The target is a STAS/SEC14 domain-containing protein from Bacteroidota, or possibly one domain of it: MRLYTHPKLRITVEEINSIPYIKEVWRGILNPVVFRDLINTSLDIYAKEIKKYKITGQDKFLLFADVTELEMIRQEEITWLDSEINPQYEKLGFTHQAVLSPITQLASNKVDEYNTEDDNAPFVTKTFKDHKKALKWFMNDISK

The starting design is a 64-residue minibinder: MTVEEKADEILEHFKKDVSPENYEDFKDMMTDFVKNGPGVVVFFAGKIPIDDLQKYLDKILENQ

Backbone model:
């Protein structure tokens, strides 16, 4: 199900074993104004979608961010995401953020710095190079 | 040079490394770099060599 479409960002609801999760696909070169506007727009969308799933009794929520076609962003935006946006994702109810990273050495290093250090935190961010491994990570935590 | 003229020069220098559909966004990003400094840029799927971009930006921005 498509939730949002923009040249730089597509947001869909996907399913793994009949469990809905939110998938973001980012692409291209993102100046800070556009990037922050798109993130803030997504927060409004996610507030509505997570509310629907909480009503069904779901308590584990995945945000899947595919950045494999994202070309260029400033480091300050990653810092801003970590300090200003990730706390809001947690408040909305997300428990897992999976980042599907590109294979380039520069991007991999910067995205790894974004990962959550405490695996027992109520909201955990991890980076993957394979979408199957990301979904397996989420599904393994659901079984706990 | 104006901010726009510097951004145009940077785009012209890297034009072969930027897909045509990204020219406007690349120029917007370079305009931000000229105004606010380049900082650290994170490249994901891009073709631009980061070291070459950084060296060229340092040269263009030396008069700021």
């Amino acid at each position: 199900m498509r939730l949002y479409t923009h040249p730089k960002l597509r947001i869909t609801v996907e399913e793994i074993n009949s469990i809905p999760y939110i998938k973001e696909v980012w692409r291209g070169i993102l100046n800070p104004v556009v990037f922050r506007d798109l993130i803030n727009t997504s927060l409004d969308i996610y507030a509505k979608e997570i509310k629907k799933y909480k009503i069904t009794g779901q308590d584990k929520f995945l945000l899947f961010a595919d950045v494999t076609e994202l070309e260029m962003i400033r480091q300050e935006e990653i810092t801003w995401l970590d300090s200003e946006i990730n706390p809001q994702y947690e408040k909305l109810g997300f428990t897992h953020q999976a980042v599907l990273s590109p294979i380039t050495q520069l991007a991999s290093n910067k995205v790894d710095e974004y990962n959550t250090e405490d695996d027992n935190a109520p909201f955990v961010t991890k980076t993957f190079k394979d979408h199957k491994k990301a979904l397996k990570w989420f599904m393994n935590d659901i079984s706990k | 040079m104006t901010v726009e003229e510097k951004a145009d020069e940077i785009l012209e220098h890297f034009k072969k490394d930027v897909s045509p559909e990204n020219y406007e966004d690349f120029k917007d990003m370079m305009t931000d770099f000229v105004k606010n400094g380049p900082g650290v840029v994170v490249f994901f799927a891009g073709k631009i060599p980061i070291d070459d971009l950084q060296k060229y930006l340092d040269k263009i921005l030396e008069n700021q």

The site centers on a target strand, Met72 to Arg74. Binder residues 40 to 45 run alongside it, making backbone hydrogen bonds, while the binder's second helix covers Met72 and reaches the target's loop residues Lys8 and Ile29. All structures and outcomes here come from prediction, with each edit judged on a modelled interface and nothing measured. Edits always refer to the binder, and each mutant is compared with the template, the best design so far.

The pair p.Ala45Phe and p.Gly46Lys leaves predicted binding about the same. Binder position 45 trades a backbone hydrogen bond with target Leu70 for packing against Glu71 and Met72, and the new lysine forms a salt bridge with target Glu69. New contacts need not bring a net benefit, and the starting design remains the template.

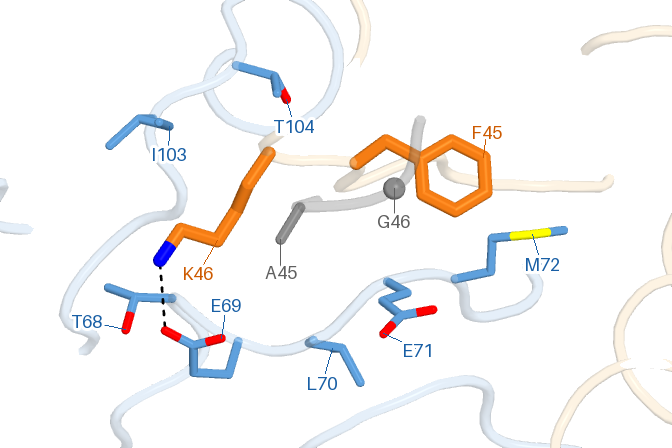
Edits p.Ala45Phe and p.Gly46Lys, with old side chains gray, new ones orange, and target residues, including Glu69 to Met72, blue. Here and below, any dashes link polar atoms that lie close in one sampled model; only those that persist from model to model count as bonds in the text.

The mutant p.Asp25Tyr underperforms in silico. Tyrosine lies along target Ile29 to Pro32 and hydrogen-bonds to Arg74, but gives up the aspartate's salt bridge with target Lys8. That charge pair may be worth more than the ring's broader coverage.

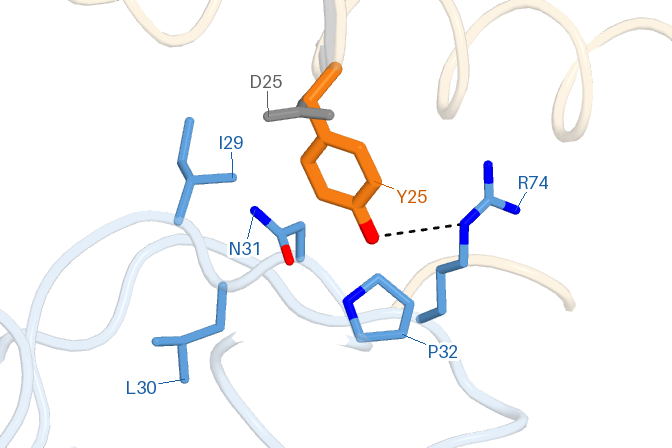
Edit p.Asp25Tyr near target Ile29 to Pro32 and Arg74, with the old binder laid onto the new pose.

Combining p.Asn22Leu with p.Asp25Ile brings a large predicted loss. The binder can no longer be placed reliably, so there are no new contacts to interpret. Removing the charge that pairs with target Lys8 is again a plausible cause, though either edit could contribute.

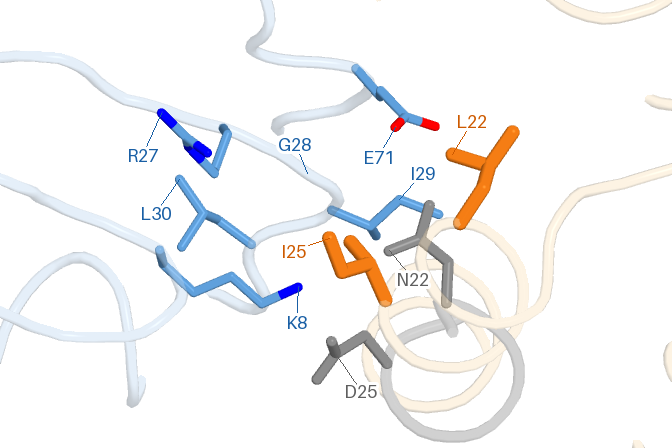
Edits p.Asn22Leu and p.Asp25Ile, laid onto the earlier design's pose, near target Lys8 and Ile29.

Together, p.Met29Leu and p.Val40Ser are predicted to improve binding, and this mutant becomes the template. Leucine keeps methionine's contacts with target Met72, Ile73 and Arg74 and adds target Ile29, while serine preserves the backbone bond to target Gln75. Binder Asn22 also gains a hydrogen bond to the target's Ile29 backbone. The branched leucine may seat the helix better between loop and strand, but its effect cannot be separated from the serine's.

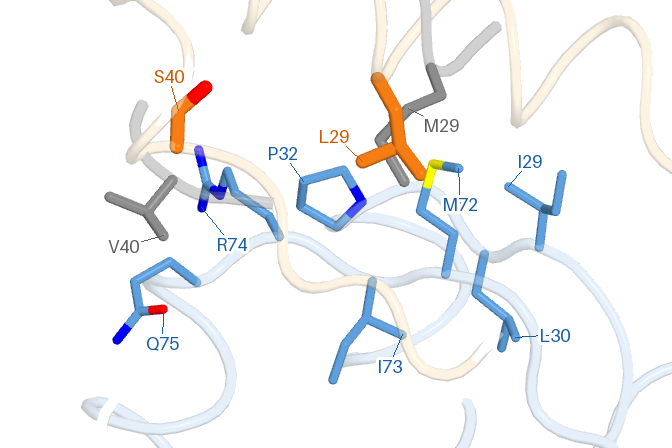
Edits p.Met29Leu and p.Val40Ser with target Ile29 and Met72 to Gln75.

The edit p.Phe44Pro is expected to hurt. Proline still touches target Leu70 and reaches Pro102 and Gln105, but loses the packing against Glu71 and Ile73 and the backbone hydrogen bond to Glu71. Proline has no amide hydrogen to donate, which probably makes it a poor partner for this stretch of backbone.

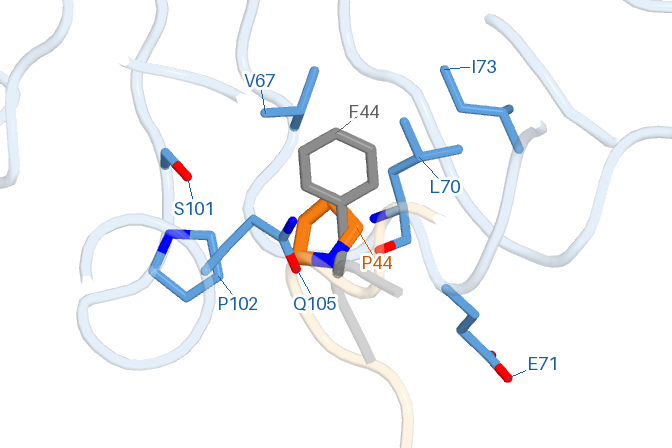
Edit p.Phe44Pro among target Leu70, Glu71, Ile73 and Pro102.

With p.Asp28Ile and p.Ala45Ser, the mutant outperforms the template in silico, and both edits carry forward. Isoleucine rests against target Asn31 without the aspartate's hydrogen bond. At binder position 45, the backbone bond shifts from target Glu71 to Leu70, and serine adds a hydrogen bond to the Leu70 backbone and contact with Pro102. Either the added hydroxyl or the more hydrophobic helix surface could be responsible.

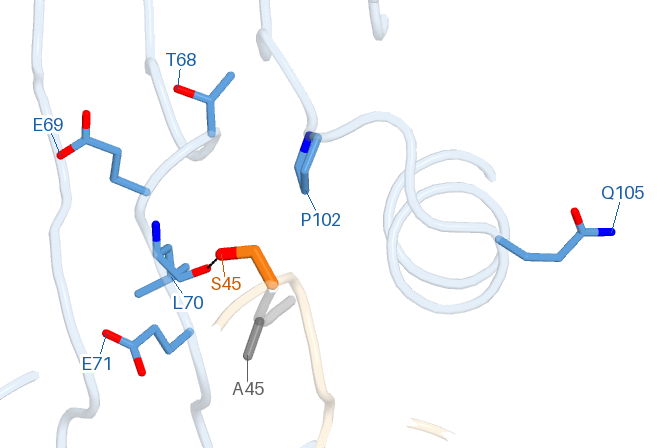
Edit p.Ala45Ser beside target Leu70, Glu71 and Pro102.

The single edit p.Phe43Ser gives a large predicted gain and joins the template. Phenylalanine lies against target Met72, whereas serine only grazes Glu71, Met72 and Ala107. Binder Ile48 now meets Met72, and binder Ser45 exchanges its side-chain bond to Leu70 and its Pro102 contact for packing against Glu71. Perhaps the bulky ring obstructs a better fit, although the contacts alone do not explain so large an effect.

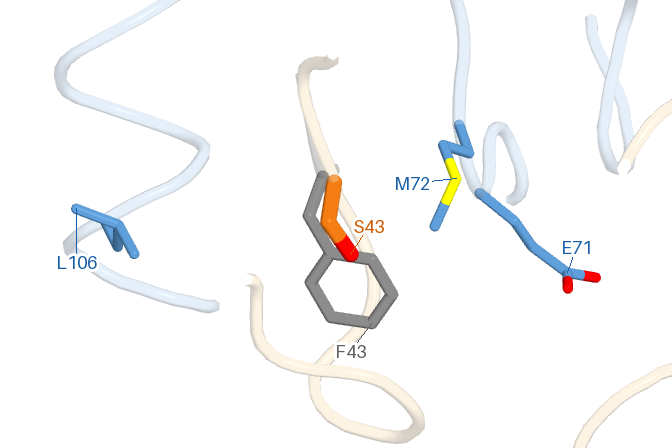
Edit p.Phe43Ser with target Glu71, Met72 and Leu106.

Making p.Phe26Gly and p.Gly39Ala together is predicted to impair binding. The phenylalanine spans target Ile29 and Met72, while glycine hardly reaches Ile29. Binder position 39 stays at the fringe of target Gln75. The likelier cause is therefore the glycine, which removes hydrophobic surface and tends to loosen helices.

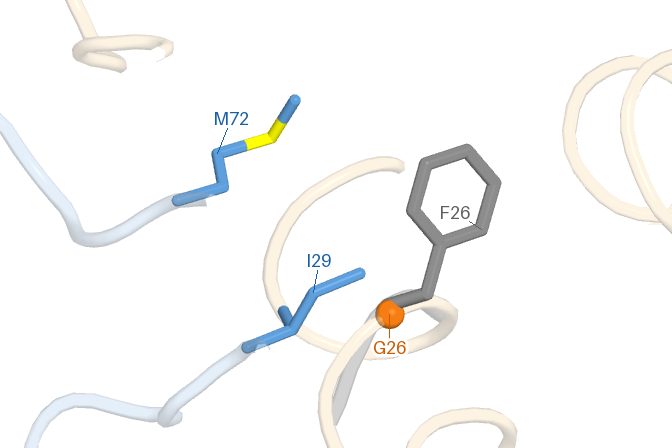
Edit p.Phe26Gly with target Ile29 and Met72.

The mutant carrying p.Met30Tyr and p.Val42Asn underperforms badly in silico. Asparagine keeps the backbone bond to target Ile73 and hydrogen-bonds to Gln75, but sets a polar amide against the hydrophobic Ile78. Tyrosine finds no consistent partner, where methionine brushes target Met72. A polarity mismatch or a disturbed binder fold could each account for the result.

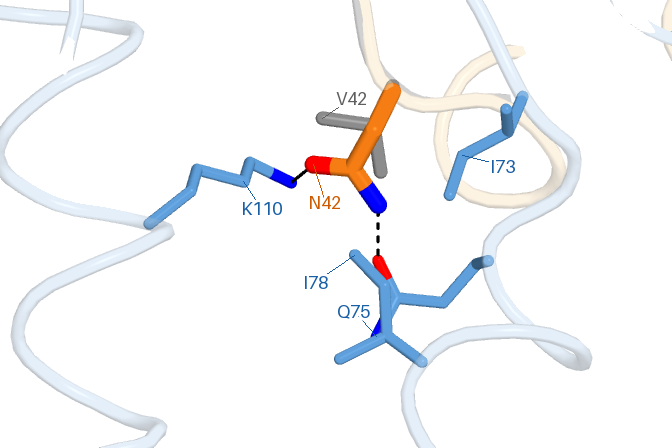
Edit p.Val42Asn among target Ile73, Gln75, Ile78 and Lys110.

For p.Val18Trp with p.Leu29Trp, the predicted loss is severe. No dependable binding arrangement emerges. In the template, binder Val18 is peripheral, but Leu29 sits between target Ile29 and the Met72 strand, where a tryptophan may not fit. The other tryptophan could also contribute.

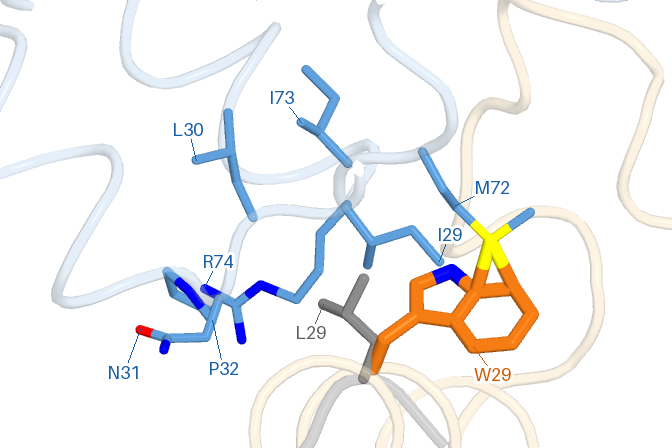
Edit p.Leu29Trp with target Ile29 to Pro32 and Met72 to Arg74.

The edit p.Phe44Met makes little difference in silico and is not kept. Methionine retains contact with target Leu70 and Glu71, including the Glu71 backbone bond, while shedding the ring's contacts with Ile73, Pro102, Ala107 and Val111. Set beside the proline result, this suggests that the backbone matters more here than the ring.

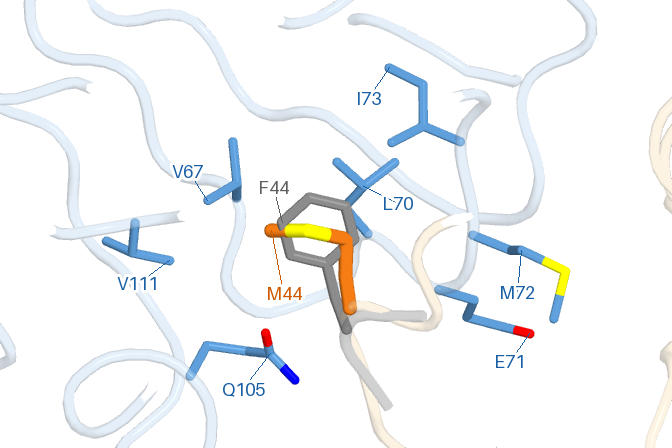
Edit p.Phe44Met near target Leu70, Glu71, Ile73 and Val111.

Introducing p.Val41Ile and p.Val42Ile yields a computed tie, so the template stands. Binder position 41 still touches target Met72, and position 42 keeps its backbone bond to target Ile73 and its packing against Gln75 and Ile78, losing Lys110. Both amino acids are hydrophobic, beta-branched and suited to strands, which probably explains the tolerance.

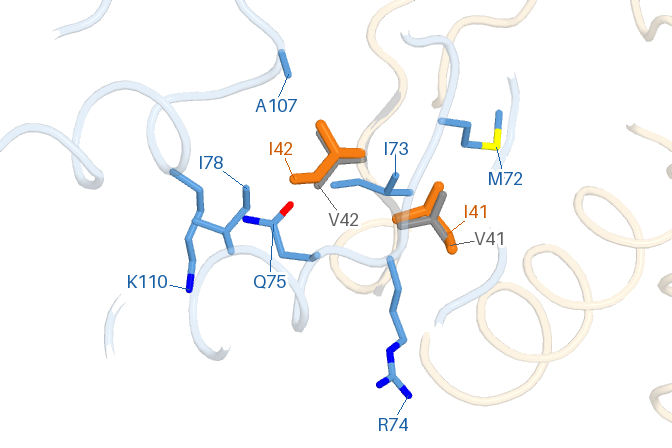
Edits p.Val41Ile and p.Val42Ile along target Met72 to Gln75 and Ile78.

Pairing p.Asn22Trp with p.Val41Ile is expected neither to help nor to hurt, and neither edit is retained. Tryptophan replaces hydrogen bonds to target Lys8 and Ile29 with packing across Pro7, Lys8 and Arg27 to Ile29, while isoleucine adds contact with target Arg74. The extra surface may simply offset the lost polar bonds.

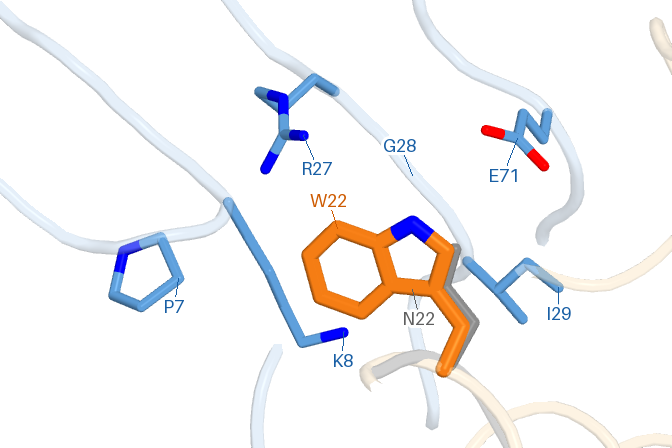
Edit p.Asn22Trp beside target Pro7, Lys8 and Arg27 to Ile29.

The combination of p.Val41Ile and p.Phe44Gln also matches the template in silico without replacing it. Isoleucine makes only glancing contact this time. Glutamine hydrogen-bonds to the backbone of target Val67 and Leu70 and preserves the backbone bond to Glu71, again suggesting that the ring is dispensable.

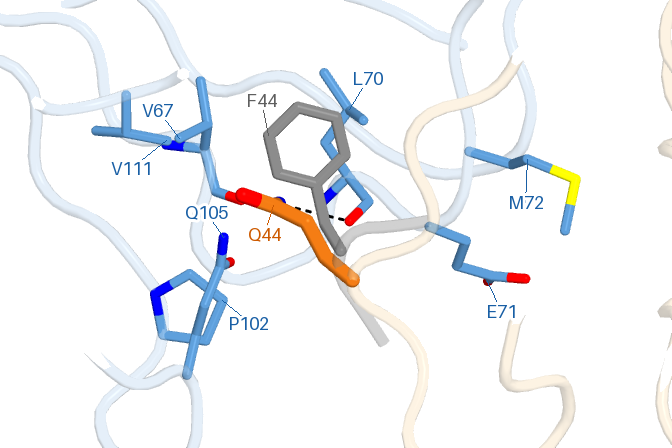
Edit p.Phe44Gln with target Val67, Leu70, Glu71 and Pro102.

With p.Asp32Ala, predicted binding is essentially unchanged, and so the template stays. The aspartate forms a salt bridge with target Arg74 in the starting design, but in this template it only skims Arg74 and target Pro32. Alanine, also marginally touching Arg74, appears to give up little.

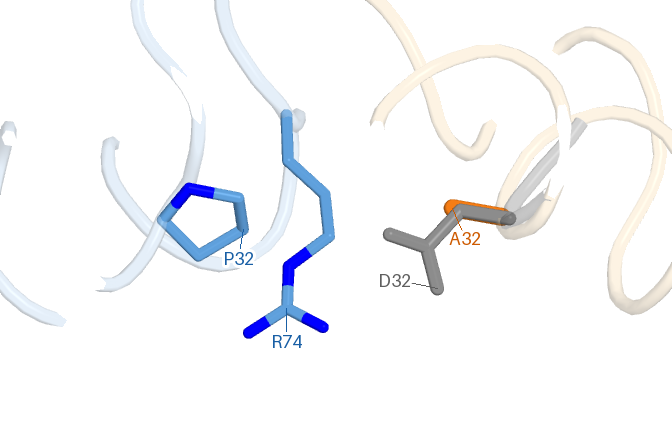
Edit p.Asp32Ala near target Pro32 and Arg74.

The edits p.Ser40Val and p.Val41Trp produce a predicted loss. Valine adds packing against target Gln75 and tryptophan against Arg74. However, binder Leu29 loses target Ile29 and Ile73, and binder Phe44 loses its backbone bond to Glu71. The large ring may push its neighbors out of place, though the pair does not isolate it.

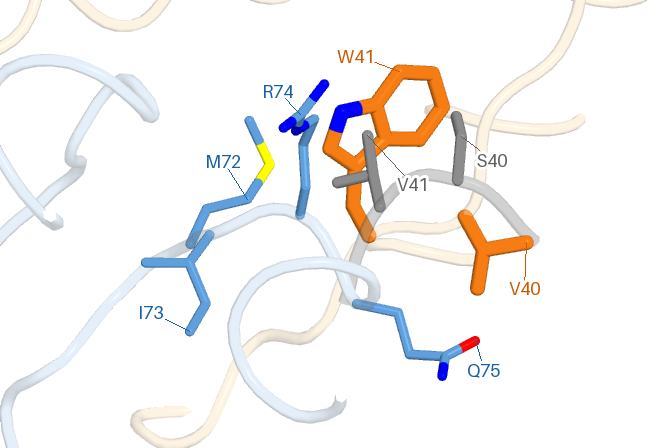
Edits p.Ser40Val and p.Val41Trp along target Met72 to Gln75.

Together, p.Phe26Ile and p.Val41Ala are predicted to impair binding sharply. Isoleucine touches target Ile29 but lacks phenylalanine's reach to Met72, and binder Leu29 loses target Ile29. Alanine still meets Met72 with a smaller side chain. Shrinking both residues plausibly leaves this hydrophobic patch underfilled.

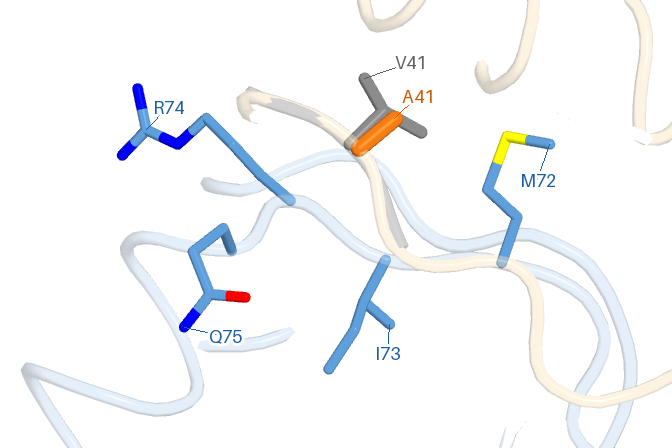
Edit p.Val41Ala beside target Met72 to Gln75.

The best design overall carries p.Asp28Ile, p.Met29Leu, p.Val40Ser, p.Phe43Ser and p.Ala45Ser. It far outperforms the starting design in silico, and its interface is modelled with confidence.

Its sequence is: MTVEEKADEILEHFKKDVSPENYEDFKILMTDFVKNGPGSVVSFSGKIPIDDLQKYLDKILENQ

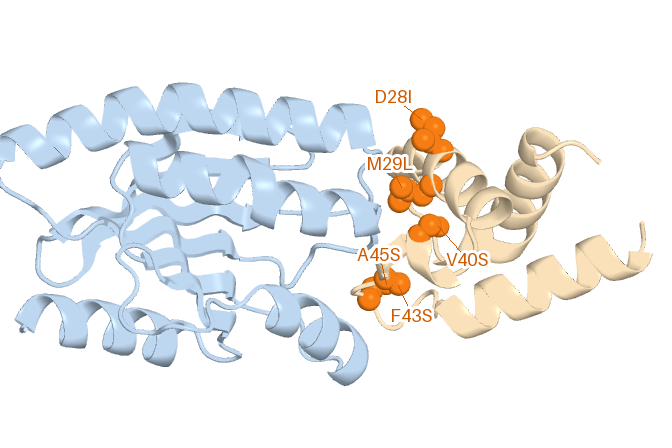
The whole final complex, with the target pale blue, the binder pale orange, and side chains that differ from the start as orange spheres.

Against this target, the predictions favor a binder that pairs with the exposed backbone and covers the hydrophobic patch beside it. Binder positions 40, 42 and 44 make backbone bonds to target Gln75, Ile73 and Glu71, respectively. Valine or isoleucine suits positions 41 and 42, and position 44 accepts phenylalanine, methionine or glutamine, but fares worse with proline. On the binder's helix, Phe26 and a medium-sized Leu29 bridge target Ile29 and Met72, while Asp25 offers a negative charge to target Lys8. The clearest single preference is for a small serine over phenylalanine at binder position 43. Support for Leu29 with Ser40, and for Ile28 with Ser45, comes only in pairs, and positions 22 and 32 show some tolerance.

The predictions argue against replacing Asp25 with an uncharged, bulky residue. With less certainty, because the edits come in pairs, they also disfavor shrinking Phe26, placing tryptophan at 29 or 41, trimming 41 to alanine, or making 42 polar.